The target was the phage gp6-like head-tail connector protein from Pseudoalteromonas.

Target sequence: MNFIRLESATQNALRLLKLETDDSIASVKPEIMAQLAFILACAQYEKNPREELSEGKVFTFGVLASRYFTAPIHNEFLANIDVIFEELLT

Starting minibinder sequence: SERERLVERIFRALLASLPGITPATMSEAEVRYMAAGLAVSADLDVRPRFLPEGRFRFVVGPPPPQ

The two are predicted to dock like this:
């Protein structure tokens, strides 16, 4: 896992998410932010988020992002989500 | 297939936590992200296989190399 790449993509995703003010995402924004913040903390401590995730917990931020953030308007956000998953799966 | 049962169990738990998201209403993008989330949670190789009429299943393989 490339922790620097994971950190950078997660920081970018969080920055873009914080700028989004559309009411349509207000209900899911806190949940996505919480999951990304967890991943960011893991990356900064060079910890594998898969190993740090509590038993019974699952990452839902990808499904939520895909439903509420559509191309082409959110291409940059979704590209960073894809990088995060690429690193999580290595 | 013990791995497949594990992935199925996690998948059902994810669906229960995502109101309004059902297998019948998921887009291909949502299925791909679901597969990625399942792979992380189960620590397995999980990939979507898309079937006719908007159906899909997950193809499950051994844990990815560390």
């Amino acid at each position: 896992m490339n922790f620097i790449r994971l950190e950078s993509a997660t920081q970018n995703a969080l920055r873009l998410l914080k700028l989004e003010t559309d009411d349509s995402i207000a209900s899911v924004k806190p949940e996505i932010m919480a999951q990304l913040a967890f991943i960011l903390a893991c990356a900064q401590y060079e910890k594998n988020p898969r190993e740090e995730l509590s038993e019974g917990k699952v990452f839902t931020f990808g499904v939520l992002a895909s439903r509420y953030f559509t191309a082409p308007i959110h291409n940059e956000f979704l590209a960073n989500i894809d990088v995060i998953f690429e690193e999580l799966l290595t | 297939s013990e791995r497949e049962r594990l992935v199925e169990r996690i998948f059902r738990a994810l669906l229960a936590s995502l109101p309004g998201i059902t297998p019948a209403t998921m887009s291909e993008a949502e299925v791909r992200y679901m597969a990625a989330g399942l792979a992380v949670s189960a620590d397995l190789d999980v990939r979507p296989r898309f079937l006719p009429e908007g159906r899909f299943r997950f193809v499950v393989g051994p844990p990815p190399p560390q």

All structures and changes in binding described here were computed, not measured.

The first step, Y33L+V40A, made the minibinder a far poorer predicted binder. In its second helix, Tyr33 had rested against target Gly62, Val63, Ser66, Ile81 and Phe85 and hydrogen-bonded to Asp82, while Val40 had met target Arg50, Phe59, Leu88 and Leu89. The variant could not be placed reliably. Shrinking both side chains probably left this largely hydrophobic surface poorly covered, and the starting design remained the incumbent.

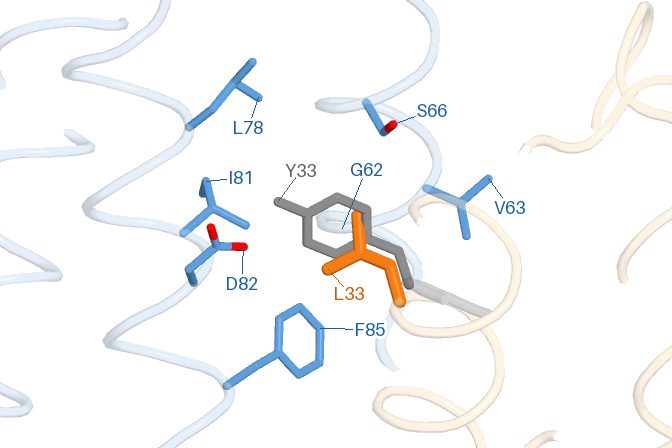
Y33L, with the old side chain in gray, the new one in orange and target residues, including Val63, Asp82 and Phe85, in blue. These views use one predicted model apiece and draw its polar contacts as dashes; the discussion ignores those that don't recur across predictions.

With T25N, predicted binding was much stronger. The binder's loop residue Thr25 had only grazed target Arg67, whereas asparagine hydrogen-bonded to it through both backbone and side chain. An amide reaches farther than threonine's hydroxyl and offers a good acceptor to arginine, which likely explains the gain. This became the incumbent.

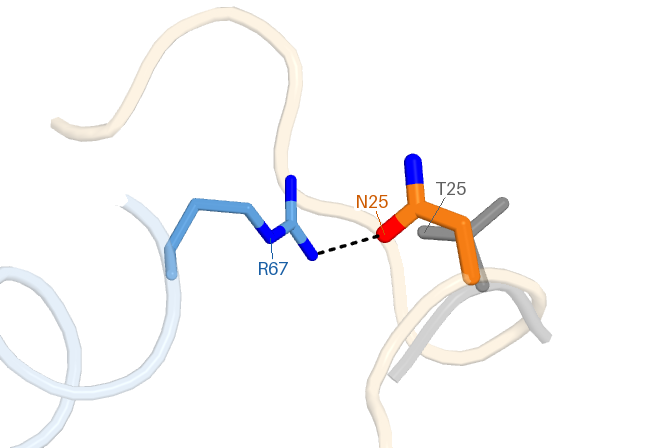
T25N beside target Arg67.

G20D+N25K ranked far lower. Binder loop position 20 kept its backbone hydrogen bond to target Arg67, but Lys25 lost the asparagine's bonding and scarcely reached that residue. Replacing an acceptor with a positive charge near arginine is a plausible cause, although Asp20 may have contributed.

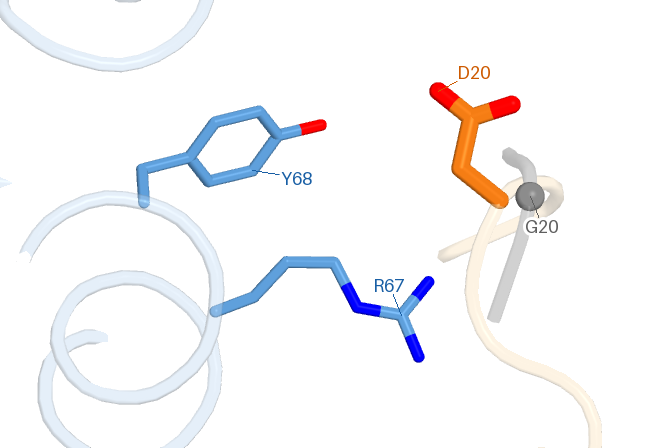
G20D with target Arg67 and Tyr68.

S41A left predicted binding about the same. In the incumbent's second helix, Ser41 touched target Val58 and hydrogen-bonded to the backbone of Lys57. Alanine kept only the Val58 contact, while binder Leu18 picked up target Val63. The hydrogen bond appeared dispensable, but the mutation was not kept.

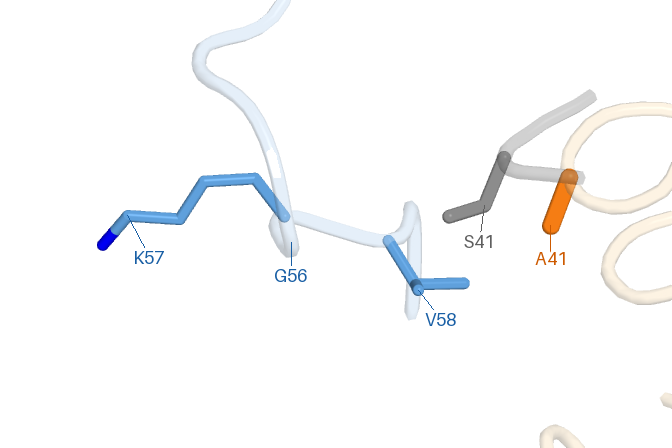
S41A next to target Gly56, Lys57 and Val58.

E30Y+A36M was expected to reduce affinity sharply. On the binder's second helix, Glu30 had formed a salt bridge with target Arg67, and Ala36 had sat against target Phe85. No dependable bound structure emerged. Losing the charge pair, crowding the helix face with larger residues, or both could have been responsible.

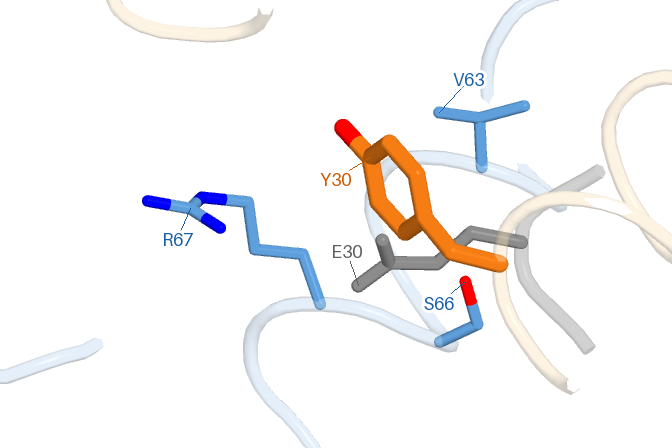
E30Y among target Val63, Ser66 and Arg67.

N25Y+V40W gave a much poorer predicted binder, with no convincing placement on the target. It removed the asparagine that bonded to target Arg67 and put a bulky indole where valine had fitted against target Arg50, Phe59 and Leu89. Either change might have been costly.

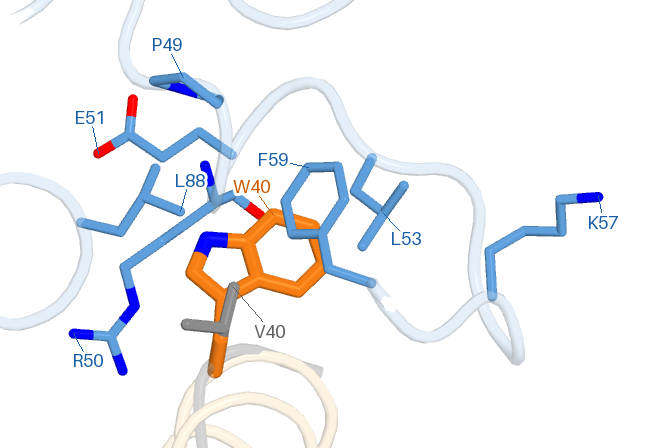
V40W, overlaid on the earlier design's pose, near target Arg50, Phe59 and Leu88.

M34F was predicted to diminish binding greatly. Both methionine and phenylalanine at this second-helix position leaned on target Val63. Nearby, binder Val40 gained target Leu88, and the hydrogen bond from binder Ser41 moved from the target backbone at Lys57 to Phe59. The rigid ring may have nudged the helix, but the contacts did not explain so large a loss.

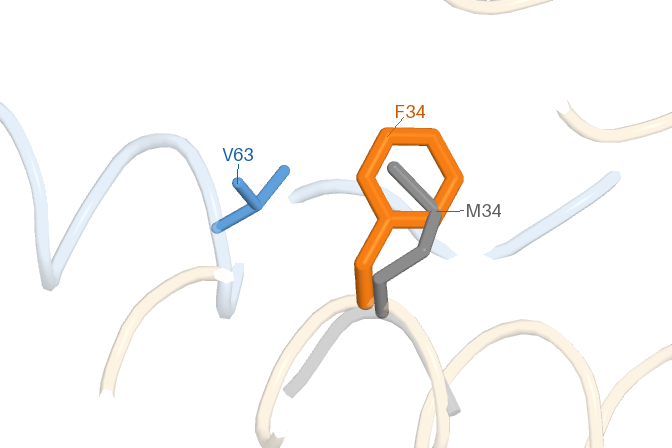
M34F against target Val63.

For A29H+A36Y, both in the second helix, predicted binding was weaker. Binder position 29 stayed at the fringe of target Ser66, while Tyr36 kept alanine's contact with target Phe85 and added Leu89. Binder Val40 also gained target Leu88. The extra contacts brought no net benefit and left the decline unexplained.

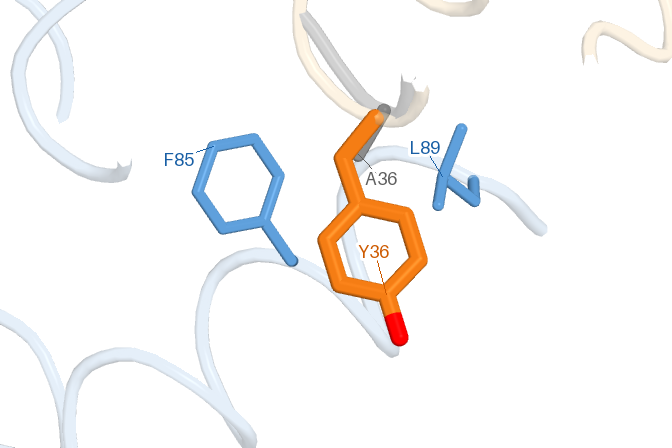
A36Y with target Phe85 and Leu89.

V40W on its own ranked far lower. Valine's fit against target Arg50, Phe59 and Leu89 gave way to an uncertain binding arrangement. Tryptophan was thus damaging even with binder Asn25 intact, presumably because it was too large for the site.

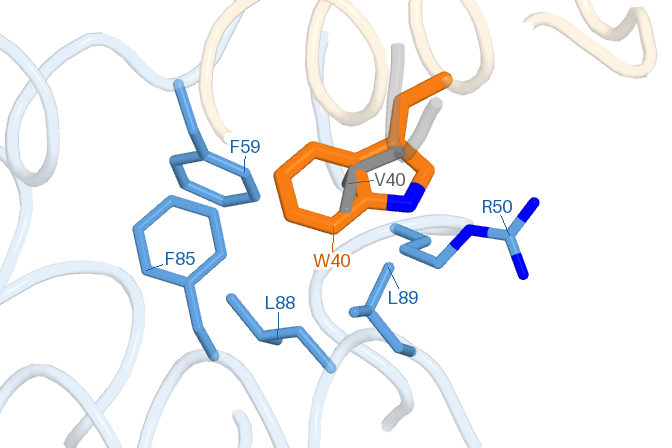
V40W among target Arg50, Phe59, Phe85, Leu88 and Leu89.

V40I+S41A was expected to enhance affinity. Binder Ile40 retained target Arg50, Phe59 and Leu89 and also reached Phe85 and Leu88, while Ala41 stayed on target Val58 without the bond to Lys57. Since S41A alone had been neutral, isoleucine probably supplied the gain, its one extra carbon filling hydrophobic space without tryptophan's bulk. Both mutations entered the incumbent.

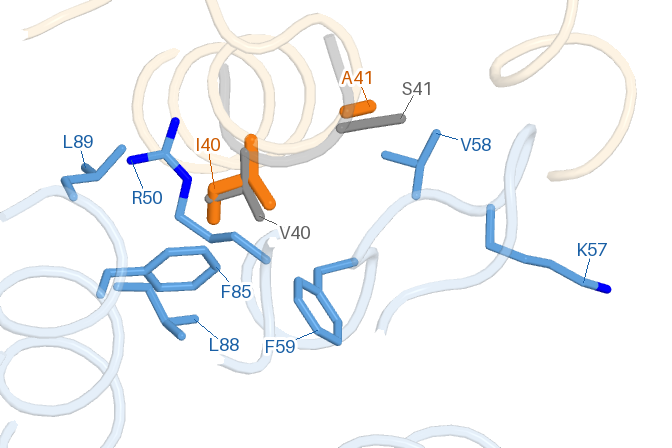
V40I+S41A with target residues including Val58, Phe59, Phe85 and Leu88.

Predicted binding was far weaker after M34F+D43T. Binder Phe34 still touched target Val63, but the loop's Thr43 could not replace aspartate's salt bridge to target Arg50, and binder Leu14 lost target Thr60. Because M34F alone had been so harmful, the salt bridge's own worth remained unclear.

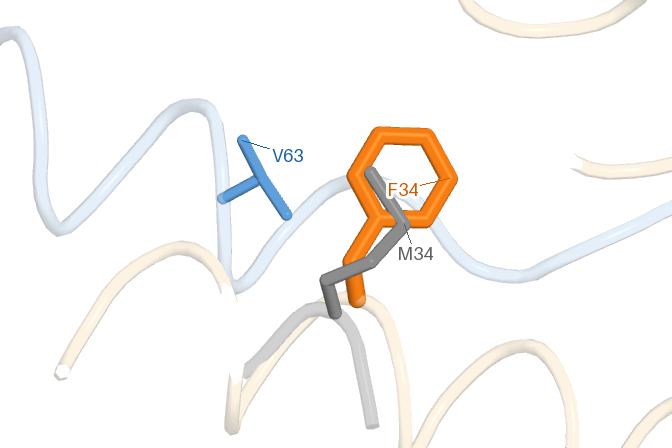
M34F and the neighboring target residue Val63.

L18K+A41D produced a far poorer predicted binder. The binder's Leu18, in a loop, had lain against target Thr60, and its Ala41 against target Val58. With both made charged, no trustworthy complex was found. Burying a charge without a partner is expensive, which may have been the problem at either site.

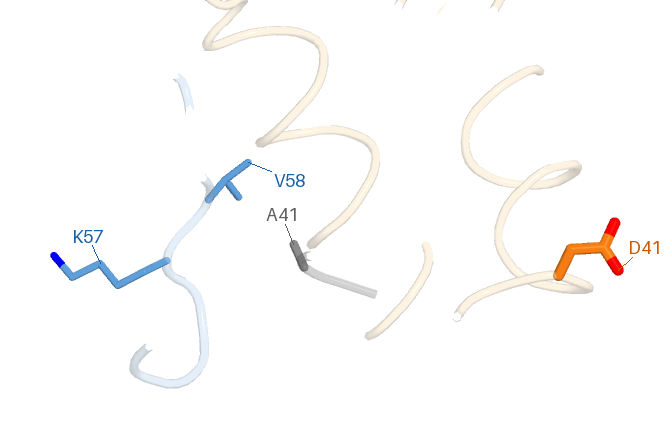
A41D, superimposed on the earlier design's pose, beside target Lys57 and Val58.

A29T+E30Q was predicted to diminish binding substantially. Binder Thr29, like alanine, hardly met target Ser66. Gln30 still lay against target Ser66 and Arg67, but the salt bridge was gone, and new hydrogen bonds from binder Tyr33 to target Leu78 and binder Ala39 to target Arg50 did not compensate. Glutamine is nearly glutamate's shape, so the missing charge was the likeliest cause, though it was not tested alone.

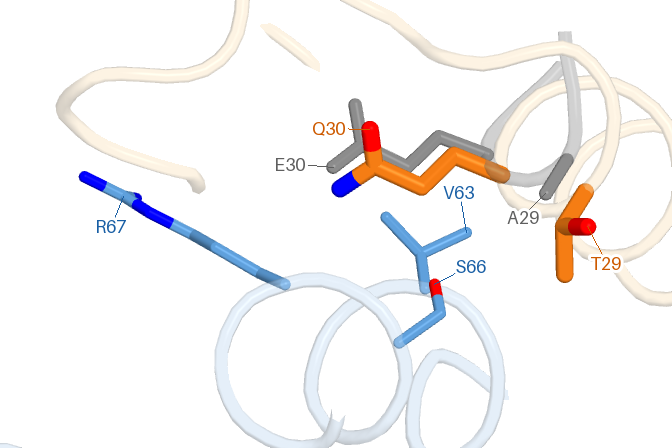
A29T+E30Q facing target Val63, Ser66 and Arg67.

I10H+G37L ranked much lower and could not be positioned with confidence. Ile10, in the binder's first helix, had only brushed target Val58, while Gly37, in the second, had skimmed target Val58, Phe59 and Phe85. Glycine can let a helix approach closely, so there may have been no room for leucine.

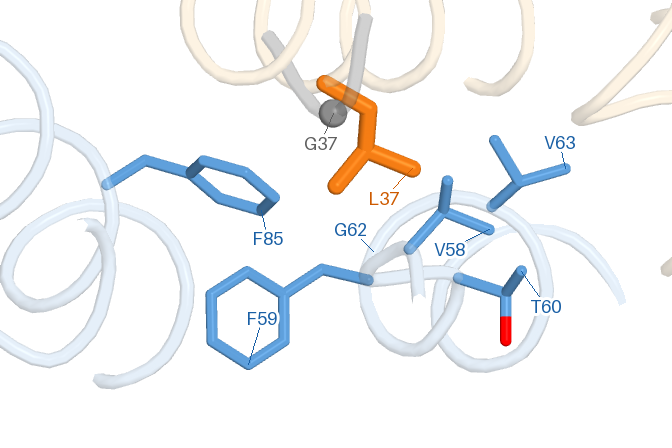
G37L with target residues including Val58, Phe59 and Phe85.

Y33V+P64S was expected to reduce affinity severely, and the bound arrangement became uncertain. Binder Pro64, in the tail, had made no lasting target contact. Suspicion therefore fell on binder position 33, where valine could hardly span target Val63, Ile81 and Phe85 as tyrosine had, and offered no hydroxyl for Asp82.

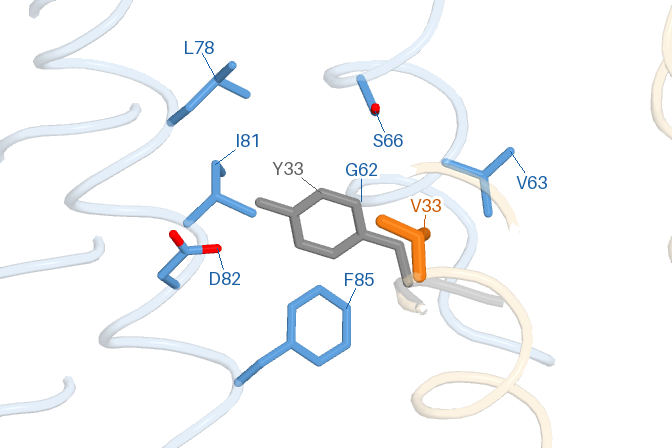
Y33V, overlaid on the earlier design's pose, near target Val63, Ile81, Asp82 and Phe85.

L14T+P63R was predicted to boost binding greatly. In the binder's first helix, Thr14 kept target Val58 but gave up Thr60. In its tail, Arg63 hydrogen-bonded to the backbone of target Thr90, where proline had made no steady contact, although it also brought a like charge near target Arg50. Binder Glu30 gained target Val63, and the backbone of binder Ala39 bonded to target Arg50. The new hydrogen bonding may have outweighed the repulsion, but neither mutation was isolated. Both passed into the incumbent.

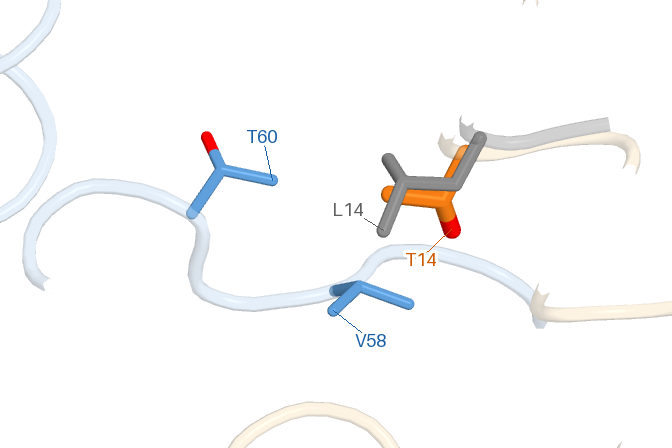
L14T beside target Val58 and Thr60.

With N25Q+G37V, predicted binding was weaker. Binder Gln25 lost the hydrogen bonding to target Arg67, suggesting that the amide's exact reach mattered. Val37 pressed on target Val58, which glycine had only skimmed, but binder Thr14 and Ala41 both lost that residue, and Glu30 lost target Val63. Valine may have propped the surfaces apart.

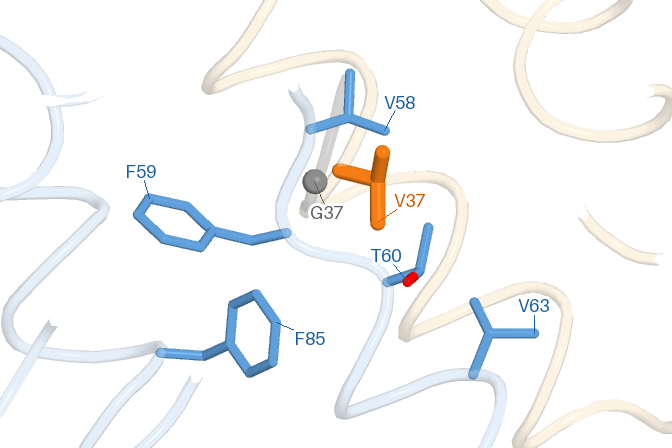
G37V with target residues including Val58, Val63 and Phe85.

I10E+Q66M ranked about level with the incumbent, which stayed in place. Binder Glu10 was only marginally near target Gly56 and Val58, the terminal Met66 rested on target Thr90 as glutamine had, and binder Leu38 gained target Val58. This apparent tolerance at position 10 hinted that G37L had been the greater problem in I10H+G37L.

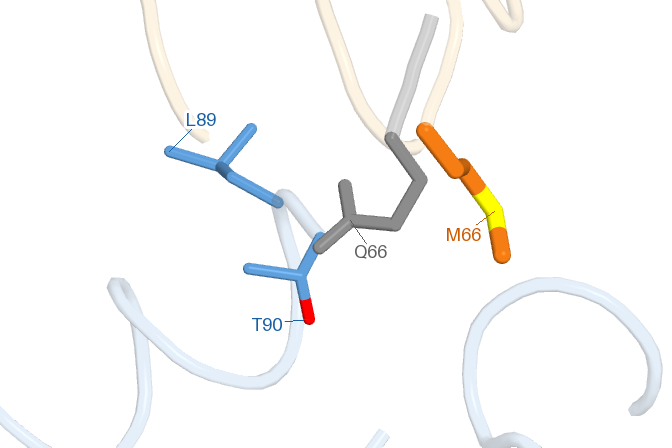
Q66M near target Leu89 and Thr90.

The best design overall carried L14T+T25N+V40I+S41A+P63R. It was a far better predicted binder than the start, with a confidently modelled interface.

Final sequence: SERERLVERIFRATLASLPGITPANMSEAEVRYMAAGLAIAADLDVRPRFLPEGRFRFVVGPRPPQ

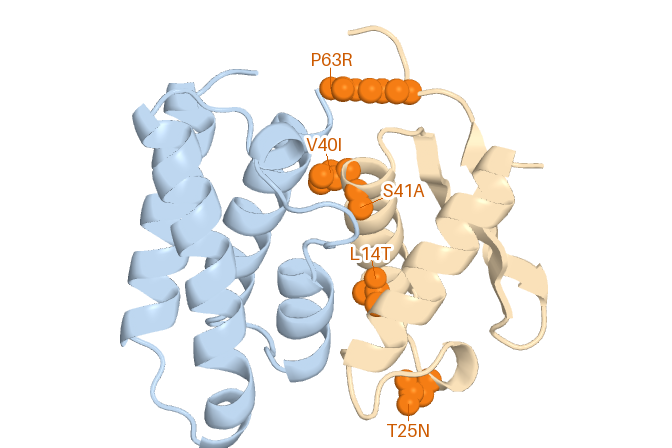
The final complex, with the target in pale blue, the binder in pale orange and side chains that differ from the start as orange spheres.

For this target, the predictions favored a closely fitting helix flanked by polar contacts. Around target Arg67, they preferred a short amide at binder position 25 and a negative charge at 30, supported by the binder's Gly20 backbone and Ile21. Across the hydrophobic surface of target Val58, Phe59, Val63 and Phe85, they preferred tyrosine at binder position 33, flexible methionine at 34, isoleucine at 40 and small residues at 36, 37 and 41. The best design also kept nonpolar Leu18 on target Thr60, paired Asp43 with target Arg50, and combined Thr14 with an Arg63 that reached target Thr90, though many of these preferences rested on paired mutations. The clearest things to avoid were phenylalanine at binder position 34 and tryptophan at 40, followed by shrinking Tyr33, enlarging positions 36 or 37, adding charges at 18 and 41, and removing the partners of target Arg67.